Target, a DUF6434 domain-containing protein: MAEQESAFDWHSDHITESTPVTSTYRNTQNVRRFLQENCGPDFRFNREFMAWIKNGEAKTMGEVAIEWQKRSKRKG

Starting binder, a nanobody (VHH): DVQLVESGGGLVQPGGSLRLSCAASGFTFSDIDTGWFRQAPGKEREFIGAIRRSDGITYYAVSEKGRFTISRDNSKNTLYLQMNSLRPEDTAVYYCAATFVLLRDYSYAEYYLYWGQGTLVTVSS

A model of the two together, with the target as the first chain:
Amino acid sequence: MAEQESAFDWHSDHITESTPVTSTYRNTQNVRRFLQENCGPDFRFNREFMAWIKNGEAKTMGEVAIEWQKRSKRKG
Amino acid sequence: DVQLVESGGGLVQPGGSLRLSCAASGFTFSDIDTGWFRQAPGKEREFIGAIRRSDGITYYAVSEKGRFTISRDNSKNTLYLQMNSLRPEDTAVYYCAATFVLLRDYSYAEYYLYWGQGTLVTVSS
């Protein structure tokens, strides 16, 4: 018997803009690919930003991409 | 950086037509999804429709009934909204918007980071 409501697999499951950042979040290659595709051509990994993703506040991966872009605009 | 500027708004009588333009810079349309929203006085911003970057397929709000057509001209880097059979309830500020986020649902305004200043359309006899 298999229960199909298992935890999201950050290594292999498909990430979309609506995917919630949960306590199981990990900065995997799958996550990096999503961010590279969704943050525009200037995207760069940043340790401080990665820590913010995991800060416990409710957010989706689309909101994560938007926040990176907002921070990038403010520094620019 | 990405910049959007709307134009073409104005006063029009019921039943009339109007074409809005959105001049875009700082990106090519193949890199970004674009769309139109509107906001009537005292109401929330409402999704009209969007153009998908990869293939130019258009998506319209469920409530839209074929009176509005979105198009783009890649050589002029310009997005258009053709509005026909206008009604008083179409009175609103019209905005073009853009996003780098790959969306499954284009109607969520919070995922569009780049917005024009808006152009007012007034439909009144």

Residues are numbered sequentially along each chain, not by an antibody scheme. The site combines the target's helices (Asn38, Gly62, Glu63, Ile66, Gln69, Lys70 and Lys73) with its loops (Thr16, Glu17 and Thr60), and the binder reaches it through CDR3, its third complementarity-determining region.

Each round introduces one or more mutations into the incumbent, the best binder so far, and compares the two. All structures and effects on binding are computed estimates that have not been tested by experiment.

## Round 1: Y111S

Problem: If the binder carried Y111S, would its predicted binding get stronger?

Solution: No, it is predicted to weaken sharply. The binder's Tyr111 lies against the target's Glu17, Gly62 and Glu63, and hydrogen-bonds to Thr60 and the Glu17 backbone. With serine, the binder has no reliable placement. Serine keeps a hydroxyl but probably lacks the reach and surface to replace tyrosine.

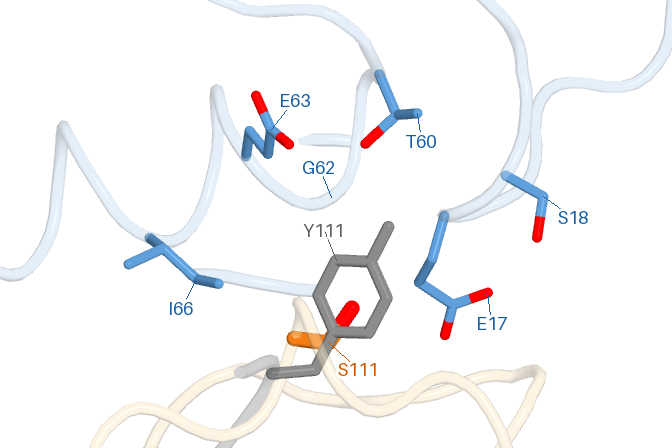
Y111S, with the old side chain in gray, the new one in orange, and target residues including Glu17, Thr60 and Glu63 in blue. Each close-up shows one of several predicted models, with close polar atoms joined by dashes; a bond that most other predictions lack is treated as absent in the text.

## Round 2: D105L/E110Q

Problem: In which direction does D105L/E110Q push predicted binding?

Solution: Downward. The binder's Asp105 only grazes the target's Glu17, as Glu110 does Ile66, yet the variant's position is uncertain. Such faint contacts do not explain the loss, and neither mutation can be singled out.

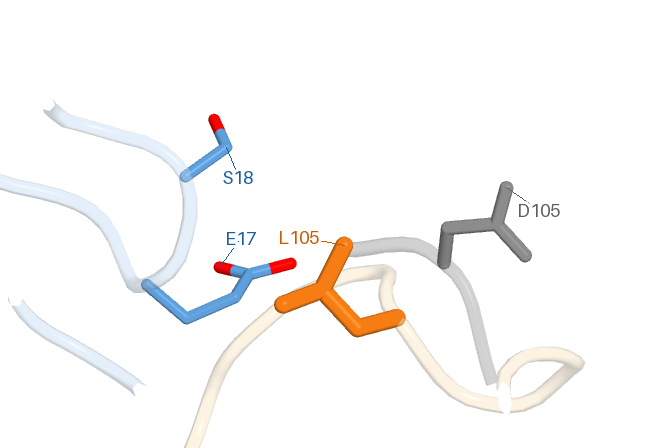
D105L, overlaid on the earlier design's pose, near target Glu17 and Ser18.

## Round 3: L102Y

Problem: Does L102Y improve modeled binding?

Solution: No, it is far worse. The binder's Leu102 hydrogen-bonds through its backbone to target Asn38, while the variant finds no convincing fit. Tyrosine offers the same backbone groups, so the side chain may matter by helping to position the loop.

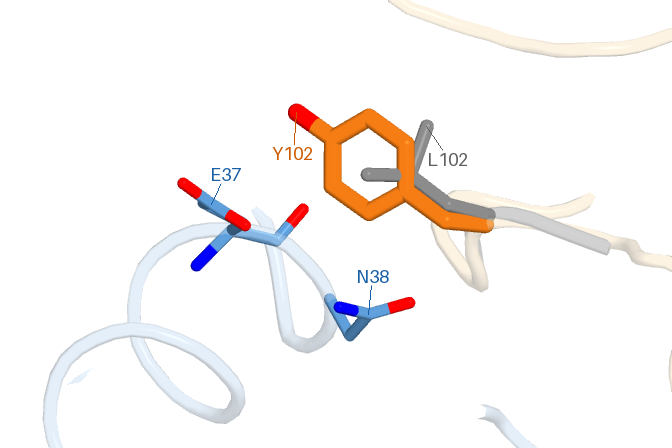
L102Y, overlaid on the earlier design's pose, near target Glu37 and Asn38.

## Round 4: E110D

Problem: With E110D, would the binder be expected to hold the target more tightly?

Solution: No, predicted binding weakens greatly. Aspartate keeps the charge of the binder's Glu110 on a side chain one carbon shorter, and the complex becomes poorly defined. Glu110 merely brushes target Ile66, so its contacts leave the drop unexplained.

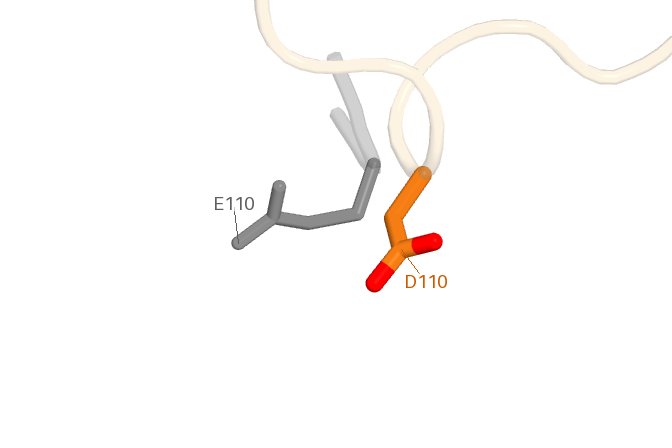
E110D, with no target residue close enough to be drawn.

## Round 5: L103Y

Problem: Which way does L103Y move predicted binding?

Solution: Steeply downward. The binder's Leu103 rests on target Glu17, whereas the tyrosine variant cannot be placed with confidence. A broad, rigid ring may fit this spot less well than leucine does.

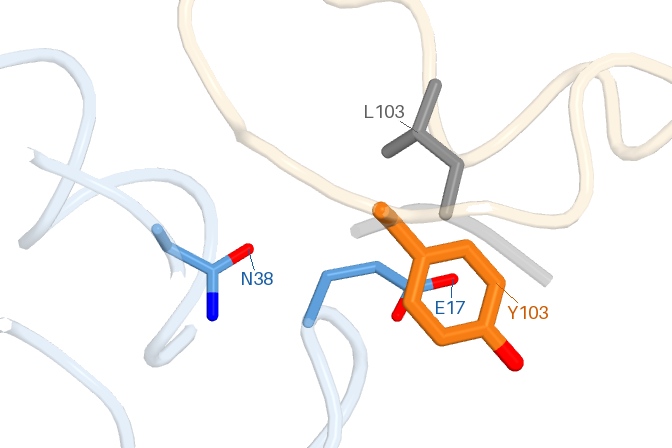
L103Y with target Glu17 and Asn38.

## Round 6: F100L

Problem: Is F100L predicted to make the binder bind better?

Solution: Yes, by a large margin, and this variant becomes the incumbent. The binder's Phe100 and its replacement Leu100 both lean on target Gln69. The side chain stays hydrophobic while losing its ring, but the unchanged contact does not reveal why that helps.

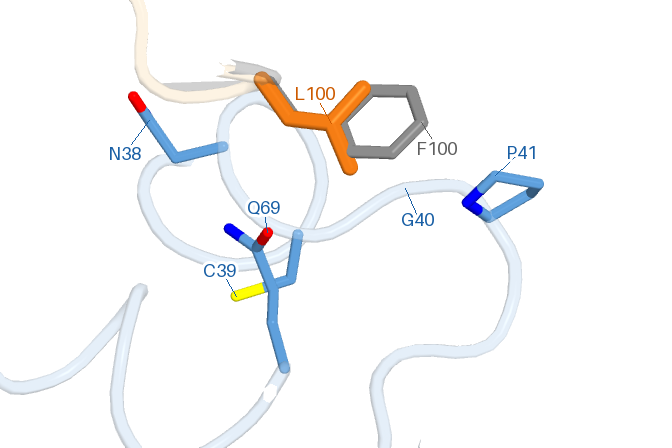
F100L with target Asn38, Cys39, Gly40, Pro41 and Gln69.

## Round 7: E110K

Problem: If the incumbent carried E110K, would its computed binding get stronger?

Solution: Yes, it would, and E110K joins F100L in the incumbent. Before the mutation, the binder's Glu110 sits near target Glu63, bringing two negative charges together. Lys110 instead lies against Glu63 and forms a salt bridge with it. Replacing repulsion with attraction is the likely benefit.

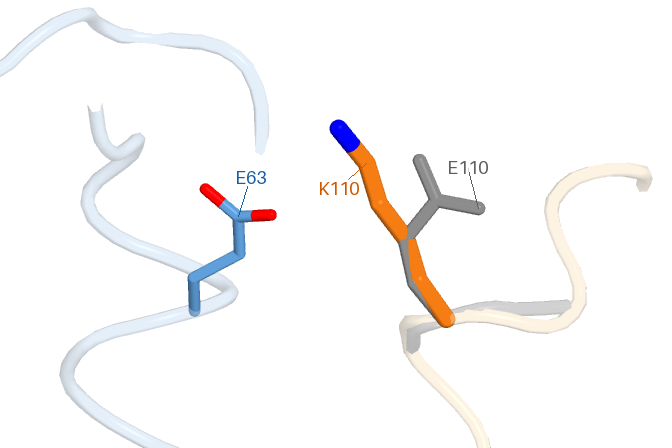
E110K with target Glu63.

## Round 8: R104H

Problem: In which direction does R104H push modeled binding?

Solution: Nowhere much, and the incumbent stays. Either binder residue touches target Thr16 and makes a backbone hydrogen bond to Glu17. Histidine gives up arginine's hydrogen bond to target His14 and adds one to Glu17, while the binder's Leu113 loses contact with target Lys73. These changes may roughly cancel.

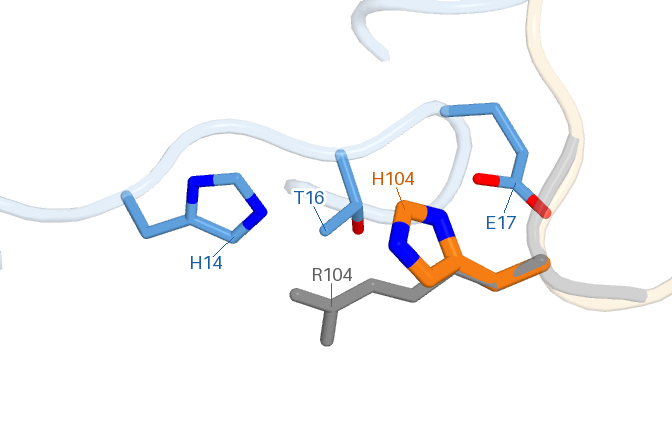
R104H with target His14, Thr16 and Glu17.

## Round 9: L103R

Problem: Does L103R raise predicted affinity?

Solution: No, it lowers it greatly. The binder's Leu103 sits against target Glu17, but with arginine no dependable arrangement emerges, even though the charges are opposite. Together with L103Y, this suggests that a compact, nonpolar side chain matters more here than charge pairing.

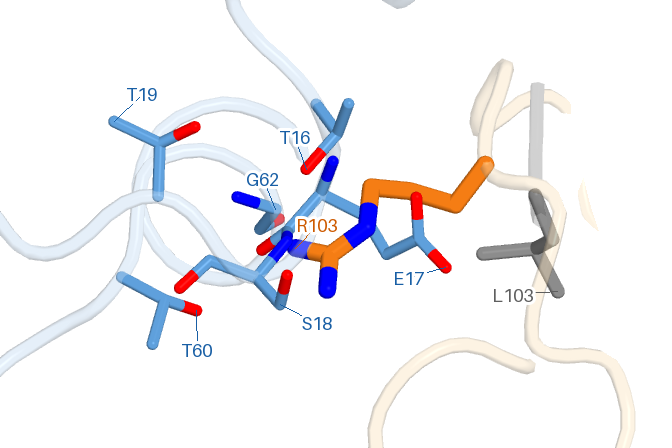
L103R, overlaid on the earlier design's pose, near target residues including Thr16, Glu17 and Thr60.

## Round 10: Y114D

Problem: If the binder carried Y114D, would modeled binding strengthen?

Solution: No, it would stay about the same, so Tyr114 is kept. The binder's Tyr114 rests against target Lys73, and Asp114 forms a salt bridge with that same residue. Lysine offers both a hydrocarbon stem and a charged tip, and the two interactions appear similarly useful.

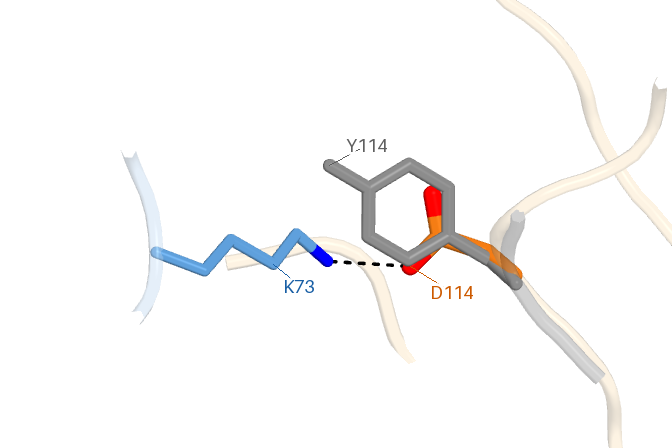
Y114D with target Lys73.

## Round 11: Y112F/Y114A

Problem: Which way does Y112F/Y114A shift predicted binding?

Solution: Far downward. Binder residue 112 only skims target Ile66, as either tyrosine or phenylalanine. Ala114 has no lasting target contact where Tyr114 meets Lys73, and the binder's Leu113 also parts from that lysine. Releasing Lys73 is a plausible cause, although the missing hydroxyl at 112 could contribute.

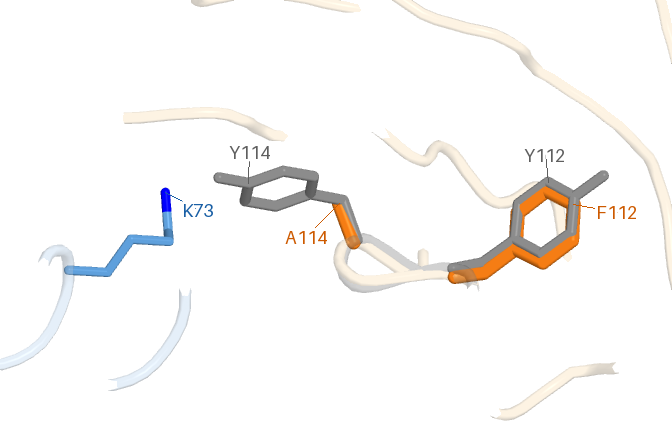
Y112F/Y114A with target Lys73.

## Round 12: V101W/Y111S

Problem: Does V101W/Y111S improve computed binding?

Solution: No, it is much worse. In the incumbent, Val101 meets target Ile66 and Tyr111 spans target Glu17, Thr60, Gly62 and Glu63. The variant has no trustworthy binding geometry. Y111S is damaging alone in round 1 and may suffice here, leaving the effect of the bulky tryptophan unknown.

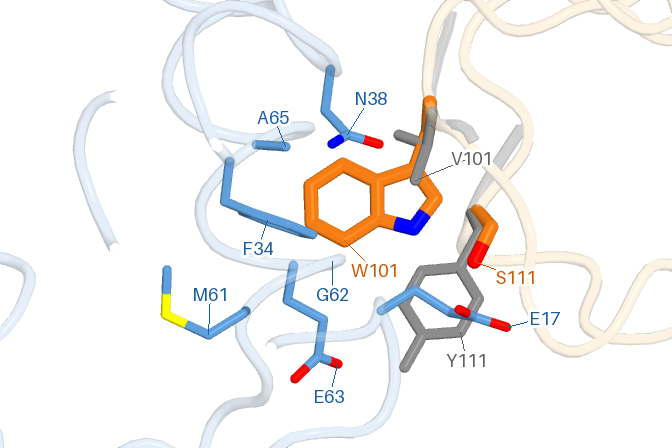
V101W/Y111S, overlaid on the earlier design's pose, near target residues including Glu17, Phe34, Asn38 and Glu63.

## Round 13: I32Y/L100Y

Problem: With I32Y/L100Y, would predicted binding get stronger?

Solution: Yes, it would, and the new incumbent carries both mutations alongside E110K. Binder residue 32, in CDR1, makes no persistent target contact before or after. Where Leu100 touches target Gln69, Tyr100 lies along Asn38, Cys39 and Gly40. Its flat ring may suit this junction of helix and loop, but an indirect effect of Tyr32 is possible, so the gain belongs to the pair.

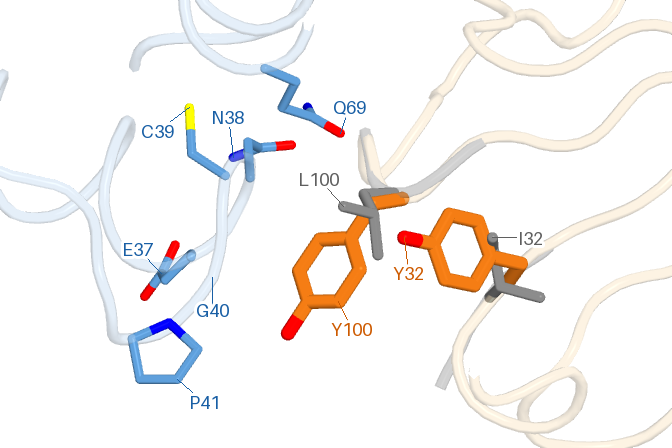
I32Y/L100Y with target residues including Asn38, Cys39, Gly40 and Gln69.

## Round 14: L113A

Problem: In which direction does L113A push predicted binding?

Solution: It stays about level, and the incumbent stands. The binder's Leu113 contacts target Gln69, Lys70 and Lys73, while the smaller Ala113 contacts Ile66 and Gln69. Elsewhere, binder Val2 gains contact with target Lys73, and Tyr100 with Glu37 and Pro41, but Lys110 loses its salt bridge to Glu63. The interface seems to readjust with little net effect.

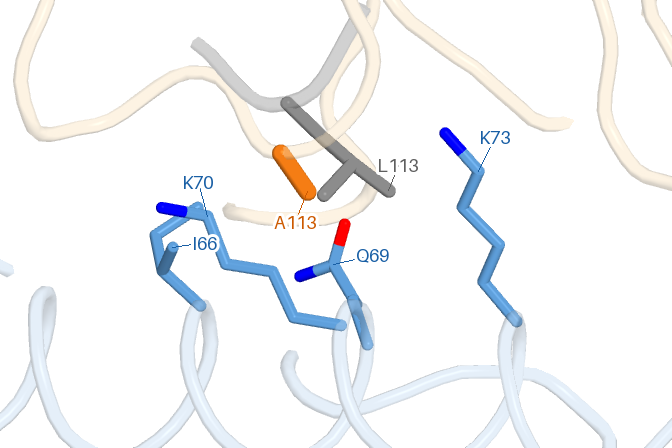
L113A with target Ile66, Gln69, Lys70 and Lys73.

## Round 15: V101S/Y111L

Problem: Is V101S/Y111L expected to make the binder bind better?

Solution: No, it is expected to bind far worse. The incumbent's Val101 nestles against target Asn38 and Ile66, and its Tyr111 hydrogen-bonds to Thr60 and the Glu17 backbone. How the variant sits is unresolved. Serine offers less nonpolar surface than valine, and leucine's side chain cannot hydrogen-bond, so either mutation or both could be responsible.

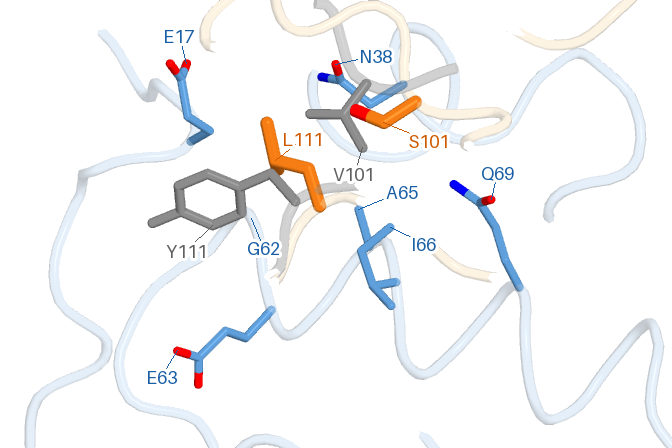
V101S/Y111L with target residues including Glu17, Asn38, Glu63 and Ile66.

## Round 16: L102A/L113D

Problem: If the binder carried L102A/L113D, would modeled binding get stronger?

Solution: No, it would weaken severely. The incumbent's Leu102 makes a backbone hydrogen bond to target Asn38, and its Leu113 covers Gln69, Lys70 and Lys73. The variant settles into no clear orientation. Alanine may support the loop poorly, or aspartate may suit a packing role badly despite the nearby lysines; the pair cannot separate these possibilities.

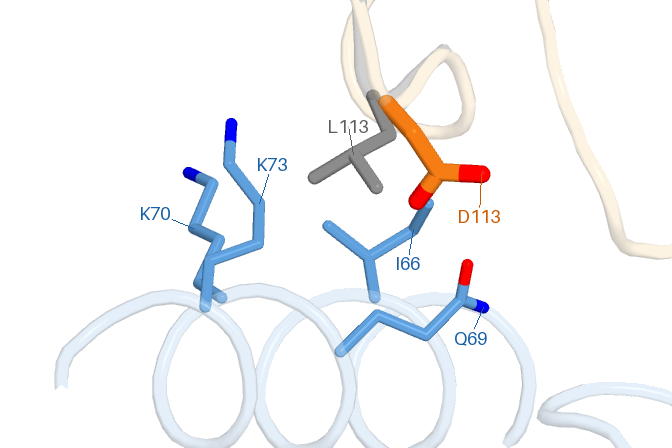
L113D, overlaid on the earlier design's pose, near target Ile66, Gln69, Lys70 and Lys73.

## Round 17: L113V/Y114Q

Problem: Which way does L113V/Y114Q move computed binding?

Solution: Sharply downward. The binder's Leu113 lies against target Gln69, Lys70 and Lys73, with Tyr114 also on Lys73, but the variant's contacts cannot be reliably assigned. Each position tolerates a different mutation alone, so the trouble may lie in these particular side chains or in changing both neighbors together.

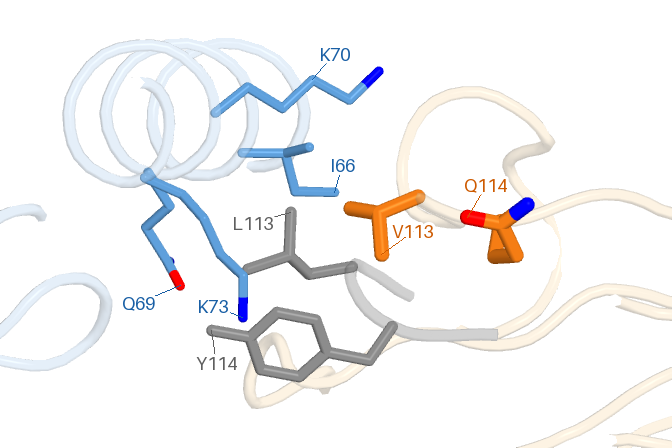
L113V/Y114Q with target Ile66, Gln69, Lys70 and Lys73.

## The best design and what the target favors

The best design overall comes from round 13: DVQLVESGGGLVQPGGSLRLSCAASGFTFSDYDTGWFRQAPGKEREFIGAIRRSDGITYYAVSEKGRFTISRDNSKNTLYLQMNSLRPEDTAVYYCAATYVLLRDYSYAKYYLYWGQGTLVTVSS

It differs from the starting binder by I32Y/F100Y/E110K and is predicted to bind far better, with a confidently modeled interface.

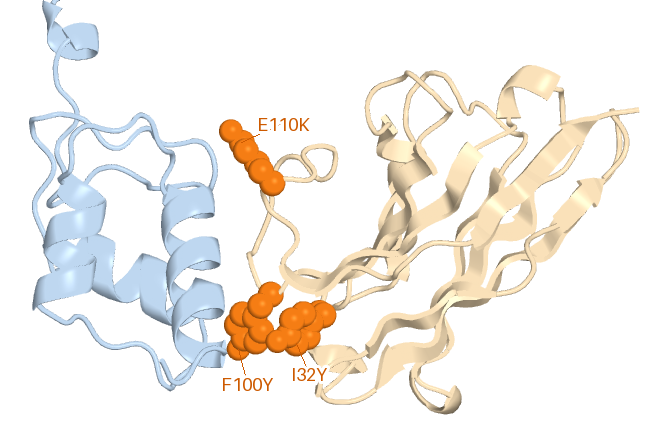
The whole final complex, with the target in pale blue, the binder in pale orange and the I32Y/F100Y/E110K side chains as orange spheres.

The predictions favor an interface carried by CDR3. They favor tyrosine at binder position 111, supplying both ring packing and hydrogen bonds around target Glu17 and Thr60, and lysine at 110, opposite target Glu63. At binder position 100, leucine does far better than phenylalanine, and tyrosine lying along target Asn38 to Gly40 does better still when accompanied by Tyr32.

They also favor keeping the binder's aliphatic stretch: Val101 against target Asn38 and Ile66, Leu102 with its backbone bonded to Asn38, and Leu103 against Glu17. The evidence for Val101 comes only from paired mutations. There is more freedom at binder position 104 (arginine or histidine), at 113 (leucine or alanine) and at 114 (tyrosine or aspartate, both engaging target Lys73), each varied singly.

The modeled results argue against serine at 111, tyrosine at 102, tyrosine or arginine at 103, and an acidic residue at 110. They also advise caution with paired mutations across binder positions 112 to 114, where the loop rests on the target helix bearing Gln69 and Lys73.